# Minibinder edits at the interface with a STAS domain-containing protein

The target is a STAS domain-containing protein from Pseudomonadota.

Target sequence: MSSLDKKHARKLYVGEELTKATIVQELSNAVAFLKGHGSPKQSSAVCIDFIKLKRIDTLAVVFIVQIERFIARSSEDLKISYQNLPNDLTSLLKLTSMEQAIFHD

Starting binder: MNLEFDFKGKYSKKDFEKIEKELKNRKFKSKEEKINFLEEKLKKIDKDDELAEGVFFQLANEFLSKEELIELIKKQIKKLKQ

Computed backbone of the complex, before any changes:
Amino acid sequence: MSSLDKKHARKLYVGEELTKATIVQELSNAVAFLKGHGSPKQSSAVCIDFIKLKRIDTLAVVFIVQIERFIARSSEDLKISYQNLPNDLTSLLKLTSMEQAIFHD
Amino acid sequence: MNLEFDFKGKYSKKDFEKIEKELKNRKFKSKEEKINFLEEKLKKIDKDDELAEGVFFQLANEFLSKEELIELIKKQIKKLKQ
């Protein structure tokens, strides 16, 4: 496991928007990715990368909340990291007291 | 409202349409009454259905100000931490 984590850390790129128009689709994509459908040999280390994200509204927090709910309920020990969180999203997470859930360091 | 995704939990498209109809037709006396109504509906959503909760917040956003939506999200986050 540990020797493979580096090579098998799977990365999902969130799209350009996390808004009311896109939240359900982005969440559907993320849940499917987290389930590792069709890839049972996948590492339990996953990364969600926001480098493409250009626009958010308040619903972007819901995306994070729902991902954390999925991880918490998973029977697998999924190790999640979030990369390239934009400042606007980080500010919303702090405003809603969600920062402790995603800032593990 | 475009509910285009099939849900795998107990909550159906019909359930969301009922909520939407009530939101459109009901005159809430205060912001607090509207938030409590939505929180009550959120409680009925299956905790194992992340997509249903996402659709719920997408719907709620159509009827809430930013401040009201943040309040509702905070209530949901408190439930995660119990």
């Amino acid at each position: 496991m540990s020797s493979l984590d580096k090579k098998h850390a799977r990365k999902l790129y969130v799209g350009e928007e996390l808004t009311k128009a896109t939240i359900v689709q982005e969440l559907s994509n993320a849940v499917a990715f987290l389930k590792g459908h069709g890839s049972p040999k996948q590492s339990s280390a996953v990364c969600i990368d926001f480098i493409k994200l250009k626009r958010i509204d308040t619903l972007a927090v819901v995306f994070i909340v729902q991902i954390e709910r999925f991880i918490a309920r998973s029977s697998e020990d999924l190790k999640i990291s979030y990369q390239n969180l934009p400042n606007d999203l980080t500010s919303l997470l702090k405003l809603t007291s969600m920062e402790q859930a995603i800032f593990h360091d | 409202m475009n509910l285009e995704f099939d849900f795998k939990g107990k909550y159906s498209k019909k359930d969301f349409e009922k909520i939407e109809k009530e939101l459109k037709n009901r005159k809430f006396k205060s912001k607090e009454e509207k938030i409590n109504f939505l929180e009550e509906k959120l409680k009925k959503i299956d905790k194992d259905d992340e997509l249903a909760e996402g659709v719920f917040f997408q719907l709620a956003n159509e009827f809430l100000s930013k401040e009201e939506l943040i309040e509702l999200i905070k209530k949901q986050i408190k439930k995660l931490k119990q």

All structures and binding outcomes here are computed predictions, with no experimental measurements behind them.

## Helix 3 and the preceding loop

The first candidate combines G54→M and Q76→D. Binder G54, in helix 3, grazes target V24 and L27, while Q76, in helix 4, grazes target R69. The pair is predicted to help binding and becomes the current lead. M54 packs against target I23, V24, L27, V62 and F63, probably filling a hydrophobic space that glycine leaves empty. D76 forms a salt bridge with R69, so either edit could contribute.

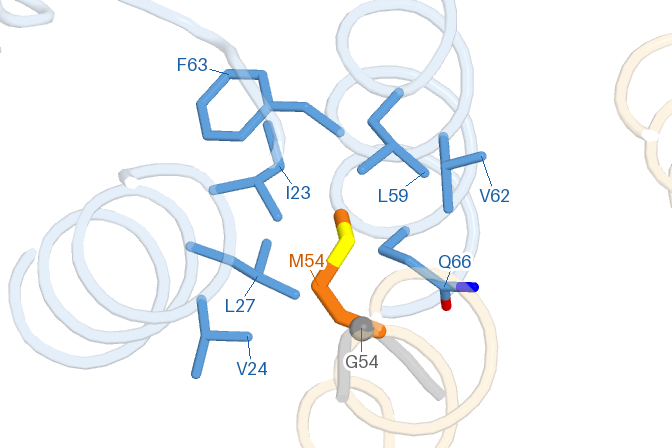
G54→M near target I23, V24, L27, V62 and F63, with the old side chain gray, the new one orange and target residues blue. Throughout, dashed lines are the polar contacts of just the one model drawn; the text counts only contacts that most of the models share.

Two changes are made to the binder: K47→E and Q58→E. Loop residue K47 hydrogen-bonds through backbone to target R73, and Q58 to the backbone of target K20. The predicted outcome is a steep decline, and both are dropped. No reliable pose emerges, so the cause is unclear, although glutamate cannot donate a hydrogen bond as glutamine can.

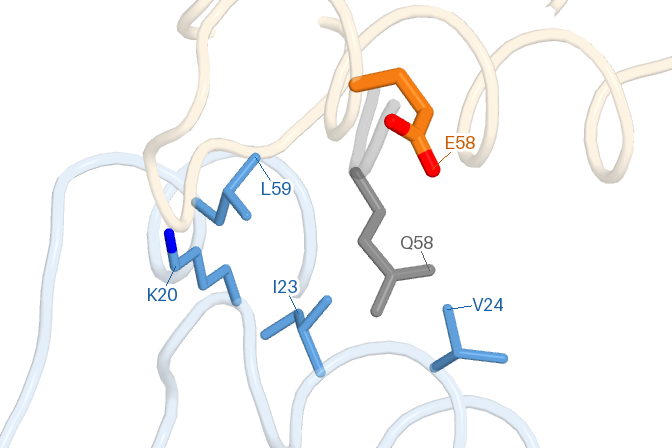
Q58→E, overlaid on the earlier pose, near target K20, I23 and V24.

Binder E50 lies against target Q66 and F70, hydrogen-bonds to the F70 backbone and pairs with R73. With E50→S, the binder is expected to bind far less avidly, and the lead stands. The modelled pose is again uncertain, but serine is presumably too short to cover this surface.

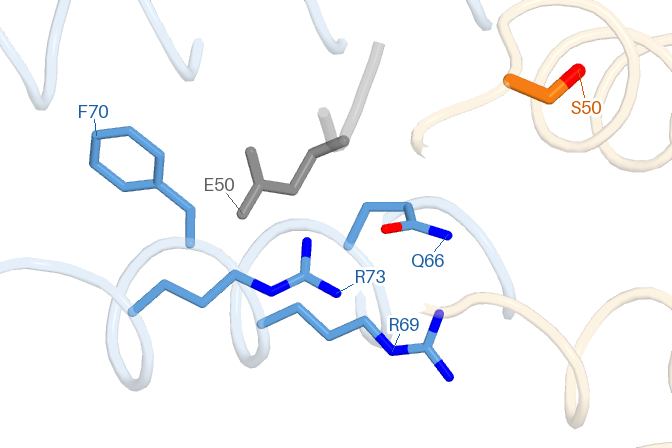
E50→S, overlaid on the earlier pose, near target Q66, F70 and R73.

## Helix 4 and its neighbors

Consider I73→Y with L80→V. Binder I73 rests on target V62 and T96, and L80 on target R69. The pair hurts predicted binding badly and is discarded. V80 still touches R69, but Y73 keeps only V62, and binder L69 and I77 lose target T58 and T96, respectively. The bulky ring may push helix 4 out of place, though neither edit is tested alone.

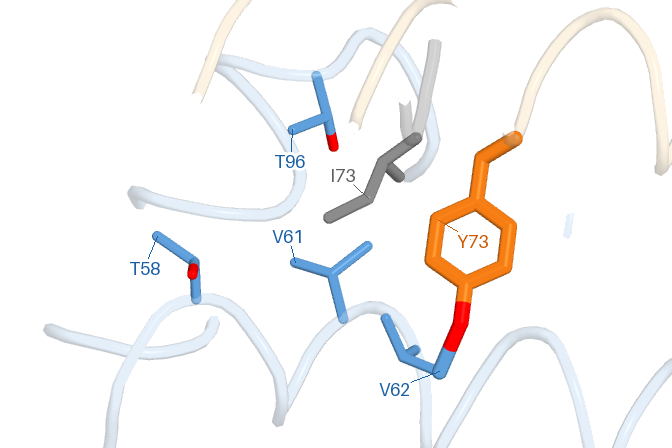
I73→Y near target T58, V62 and T96.

The next edit, I77→V, shortens a binder side chain that touches target V65, T96 and M98. The computed outcome is an improvement, making this the current lead. V77 sits against target S97 and M98, and binder K81 gains a hydrogen bond to the S97 backbone. Losing a methyl group plausibly lets this end of the helix settle against the target.

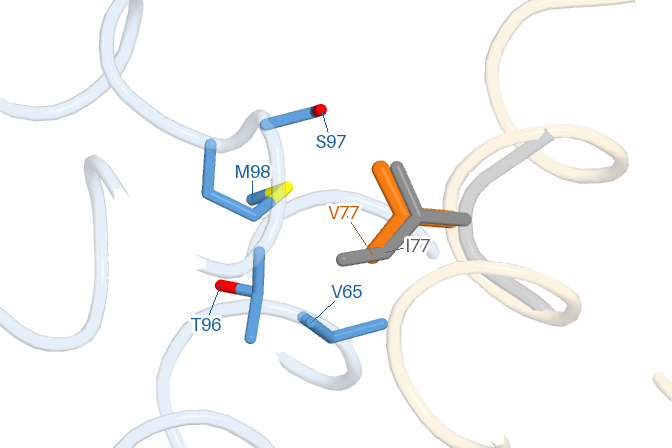
I77→V near target V65, T96, S97 and M98.

Binder E53 and D76 both form salt bridges with target R69, and E53 also hydrogen-bonds to target Q66. With E53→Q and D76→Y, the binder is expected to bind more avidly, and both edits enter the lead. Q53 makes only glancing contact, whereas Y76 packs against target V65 and R69 and takes over the bond to Q66. The backbone hydrogen bond of binder K47 moves from target R73 to R69. Aromatic packing may outweigh the lost charge pairs.

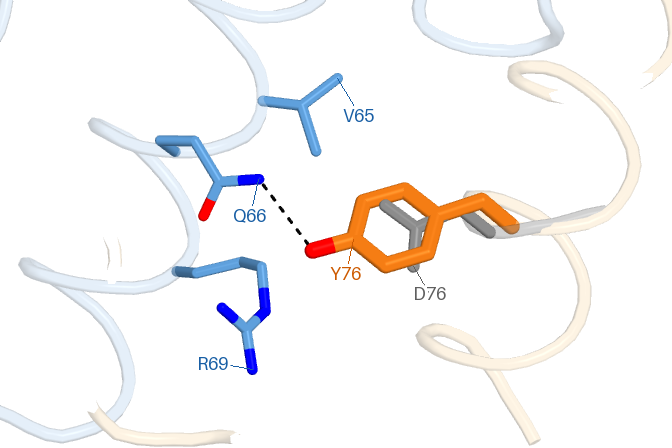
D76→Y near target V65, Q66 and R69.

## The hydrophobic patch and its rim

Now take M54→I and E62→D. Binder M54 occupies the patch around target L27 and V62, and E62 pairs with target K20. Predicted binding is essentially unchanged, so the lead is retained. I54 reaches the same residues and D62 keeps the salt bridge, which likely explains the tolerance.

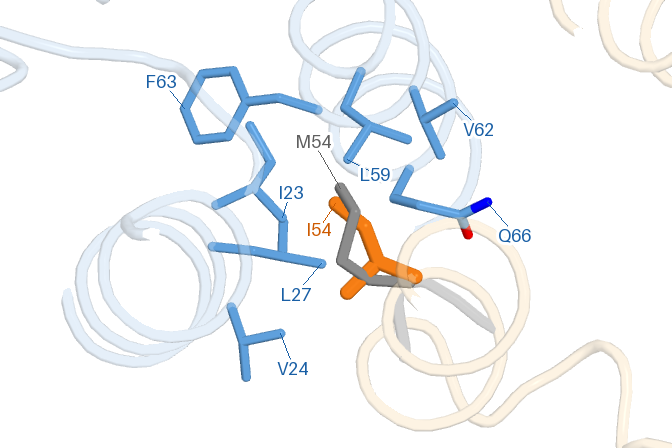
M54→I near target I23, V24, L27, V62 and F63.

A single change, L69→K, replaces a binder helix 4 leucine lying against target T58 and L59. The modelled outcome is no real change, and the edit is not kept. K69 retains only T58, which also gains contacts with binder N61 and I73. These may offset the loss of L59.

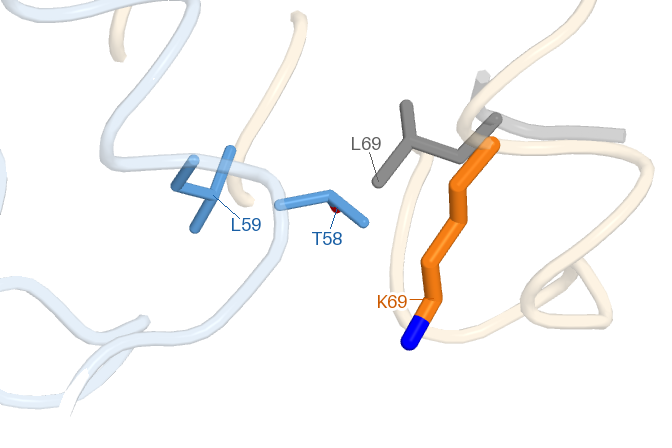
L69→K near target T58 and L59.

Binder E50 contacts target Q66, F70 and R73, while V55 touches target V24. With E50→R and V55→I, the binder is predicted to bind less avidly, and the lead holds. R50 preserves packing on Q66 and F70 but puts positive charge beside R73, as binder K47 now does too. I55 only brushes V24. Repulsion, poorer packing or both could be responsible.

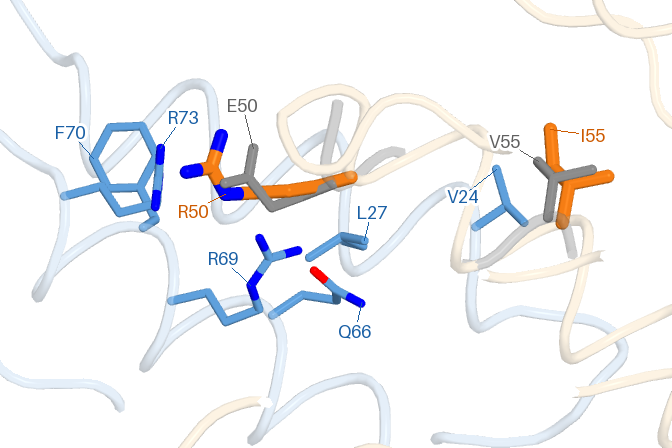
E50→R and V55→I near target V24, Q66, F70 and R73.

## Around target R69 and R73

Consider F57→I with Y76→S. Binder F57 covers target V62, and Y76 engages target V65, Q66 and R69. The pair hurts predicted binding and is set aside. I57 still reaches V62, but S76 offers only a backbone hydrogen bond with R69, and binder M54 loses target F63. Removal of the tyrosine's packing surface is a likely contributor.

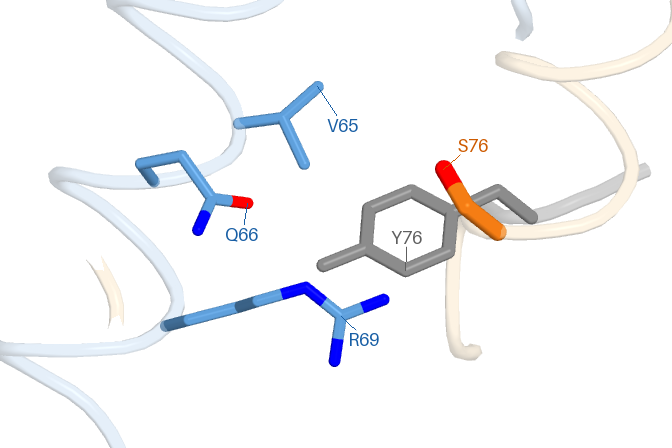
Y76→S near target V65, Q66 and R69.

The following candidate carries D48→E and L80→I. Binder D48 leans on target R73 with a backbone hydrogen bond, and L80 touches target R69. The computed outcome is about level, leaving the lead in place. Both replacements keep those contacts, as might be expected of such similar side chains.

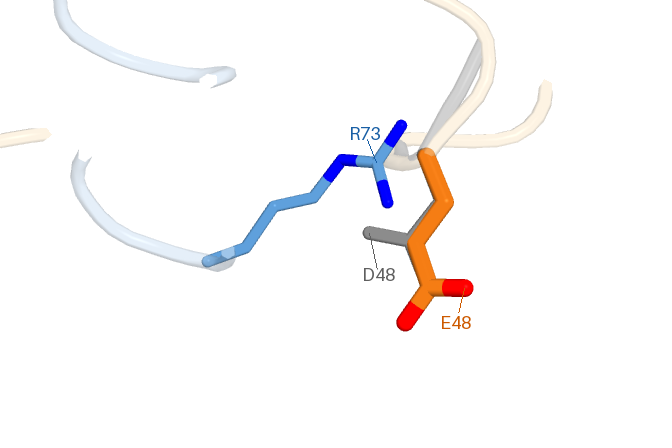
D48→E beside target R73.

Binder L51 packs against target L27 and S28, and Y76 spans target V65, Q66 and R69. With L51→F and Y76→L, the binder is expected to bind less avidly, so neither is adopted. F51 extends to target V31, but binder V55 loses target V24. L76 keeps only V65, suggesting that hydrophobicity alone may not replace tyrosine's reach and hydroxyl group.

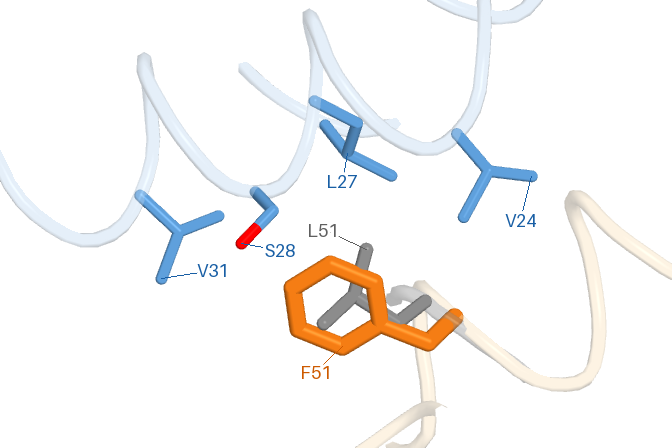
L51→F near target V24, L27, S28 and V31.

Next comes D48→N, at the binder loop position resting on target R73. It leaves predicted binding about the same and is not carried forward. N48 preserves the packing and the backbone hydrogen bond, so negative charge appears dispensable here.

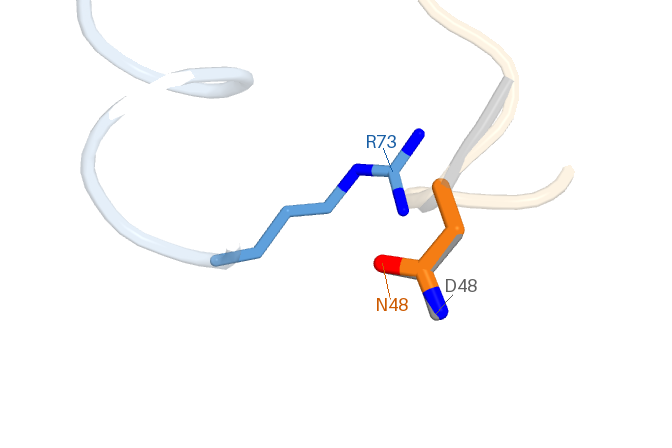
D48→N beside target R73.

## Packing along both helices

The binder receives M54→V and V77→I. M54 reaches across the hydrophobic patch to target V62 and F63, and V77 touches target S97 and M98. The predicted outcome is a decline, and the lead stays. V54 holds target I23, V24 and L27 but falls short of V62 and F63, while I77 resumes its original contacts. Both may matter, since valine was favored at 77 when tested alone.

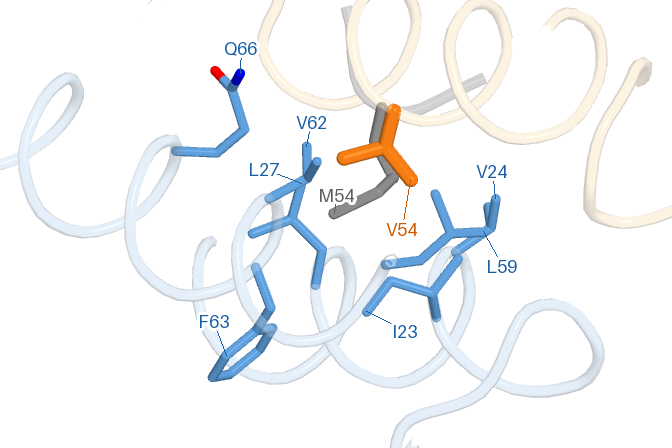
M54→V near target I23, V24, L27, V62 and F63.

Binder F57 lies on target V62, and binder L69 on target T58 and L59. With F57→W and L69→A, the binder is expected to bind much as before, and the lead is unchanged. W57 keeps V62, and A69 keeps T58, which again hydrogen-bonds to binder N61. Position 69 seems to demand little of its side chain.

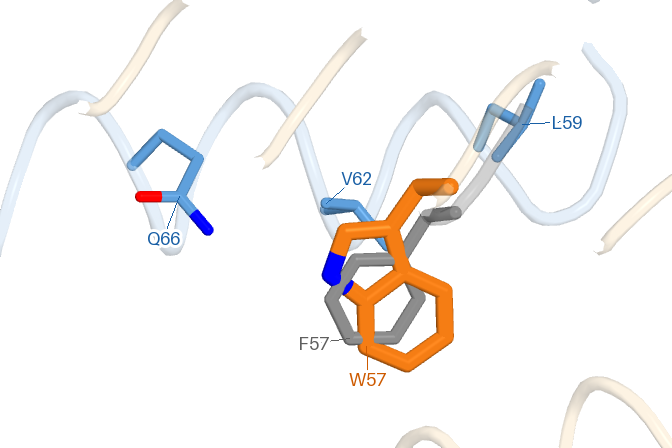
F57→W near target L59, V62 and Q66.

Take E50→F with K74→Q. Binder E50 packs against target Q66 and F70 and pairs with R73, while K74 touches target T96. The edits make little difference to predicted binding and are not retained. F50 lies against target R69, F70 and R73, and binder D48 now supplies a salt bridge to R73. Q74 keeps T96 and adds a hydrogen bond to the target L95 backbone. Together these may compensate for the missing glutamate.

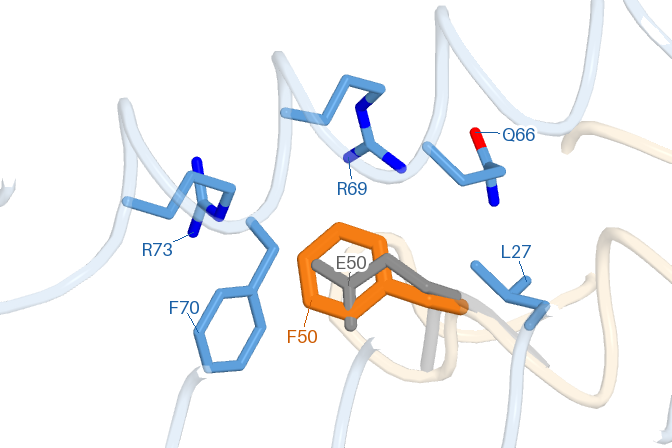
E50→F near target Q66, R69, F70 and R73.

## What the target favors

The best design overall carries E53→Q, G54→M, Q76→Y and I77→V. It has a confidently modelled interface and is predicted to bind far better than the starting binder.

Final binder: MNLEFDFKGKYSKKDFEKIEKELKNRKFKSKEEKINFLEEKLKKIDKDDELAQMVFFQLANEFLSKEELIELIKKYVKKLKQ

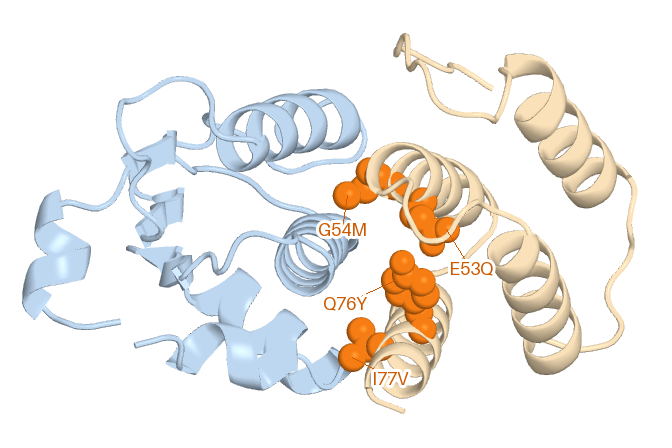
The final complex, with the target pale blue, the binder pale orange and side chains that differ from the start shown as orange spheres.

On helix 3, the predictions favor methionine or isoleucine at binder position 54, large enough to span target I23, V24, L27, V62 and F63. Position 50 appears to need a substantial side chain against target F70 and R73, with glutamate or phenylalanine serving. On helix 4, they favor tyrosine at 76 against target V65, Q66 and R69, valine at 77 beside target S97 and M98, and keeping isoleucine at 73 against target V62 and T96. Binder positions 48 and 69 are permissive, and 57 accepts either aromatic residue tried.

The clearest edit to avoid is E50→S. The predictions also disfavor K47→E with Q58→E, I73→Y with L80→V, and pairs that place arginine at 50, valine at 54, or serine or leucine at 76, although individual effects within those pairs remain unresolved.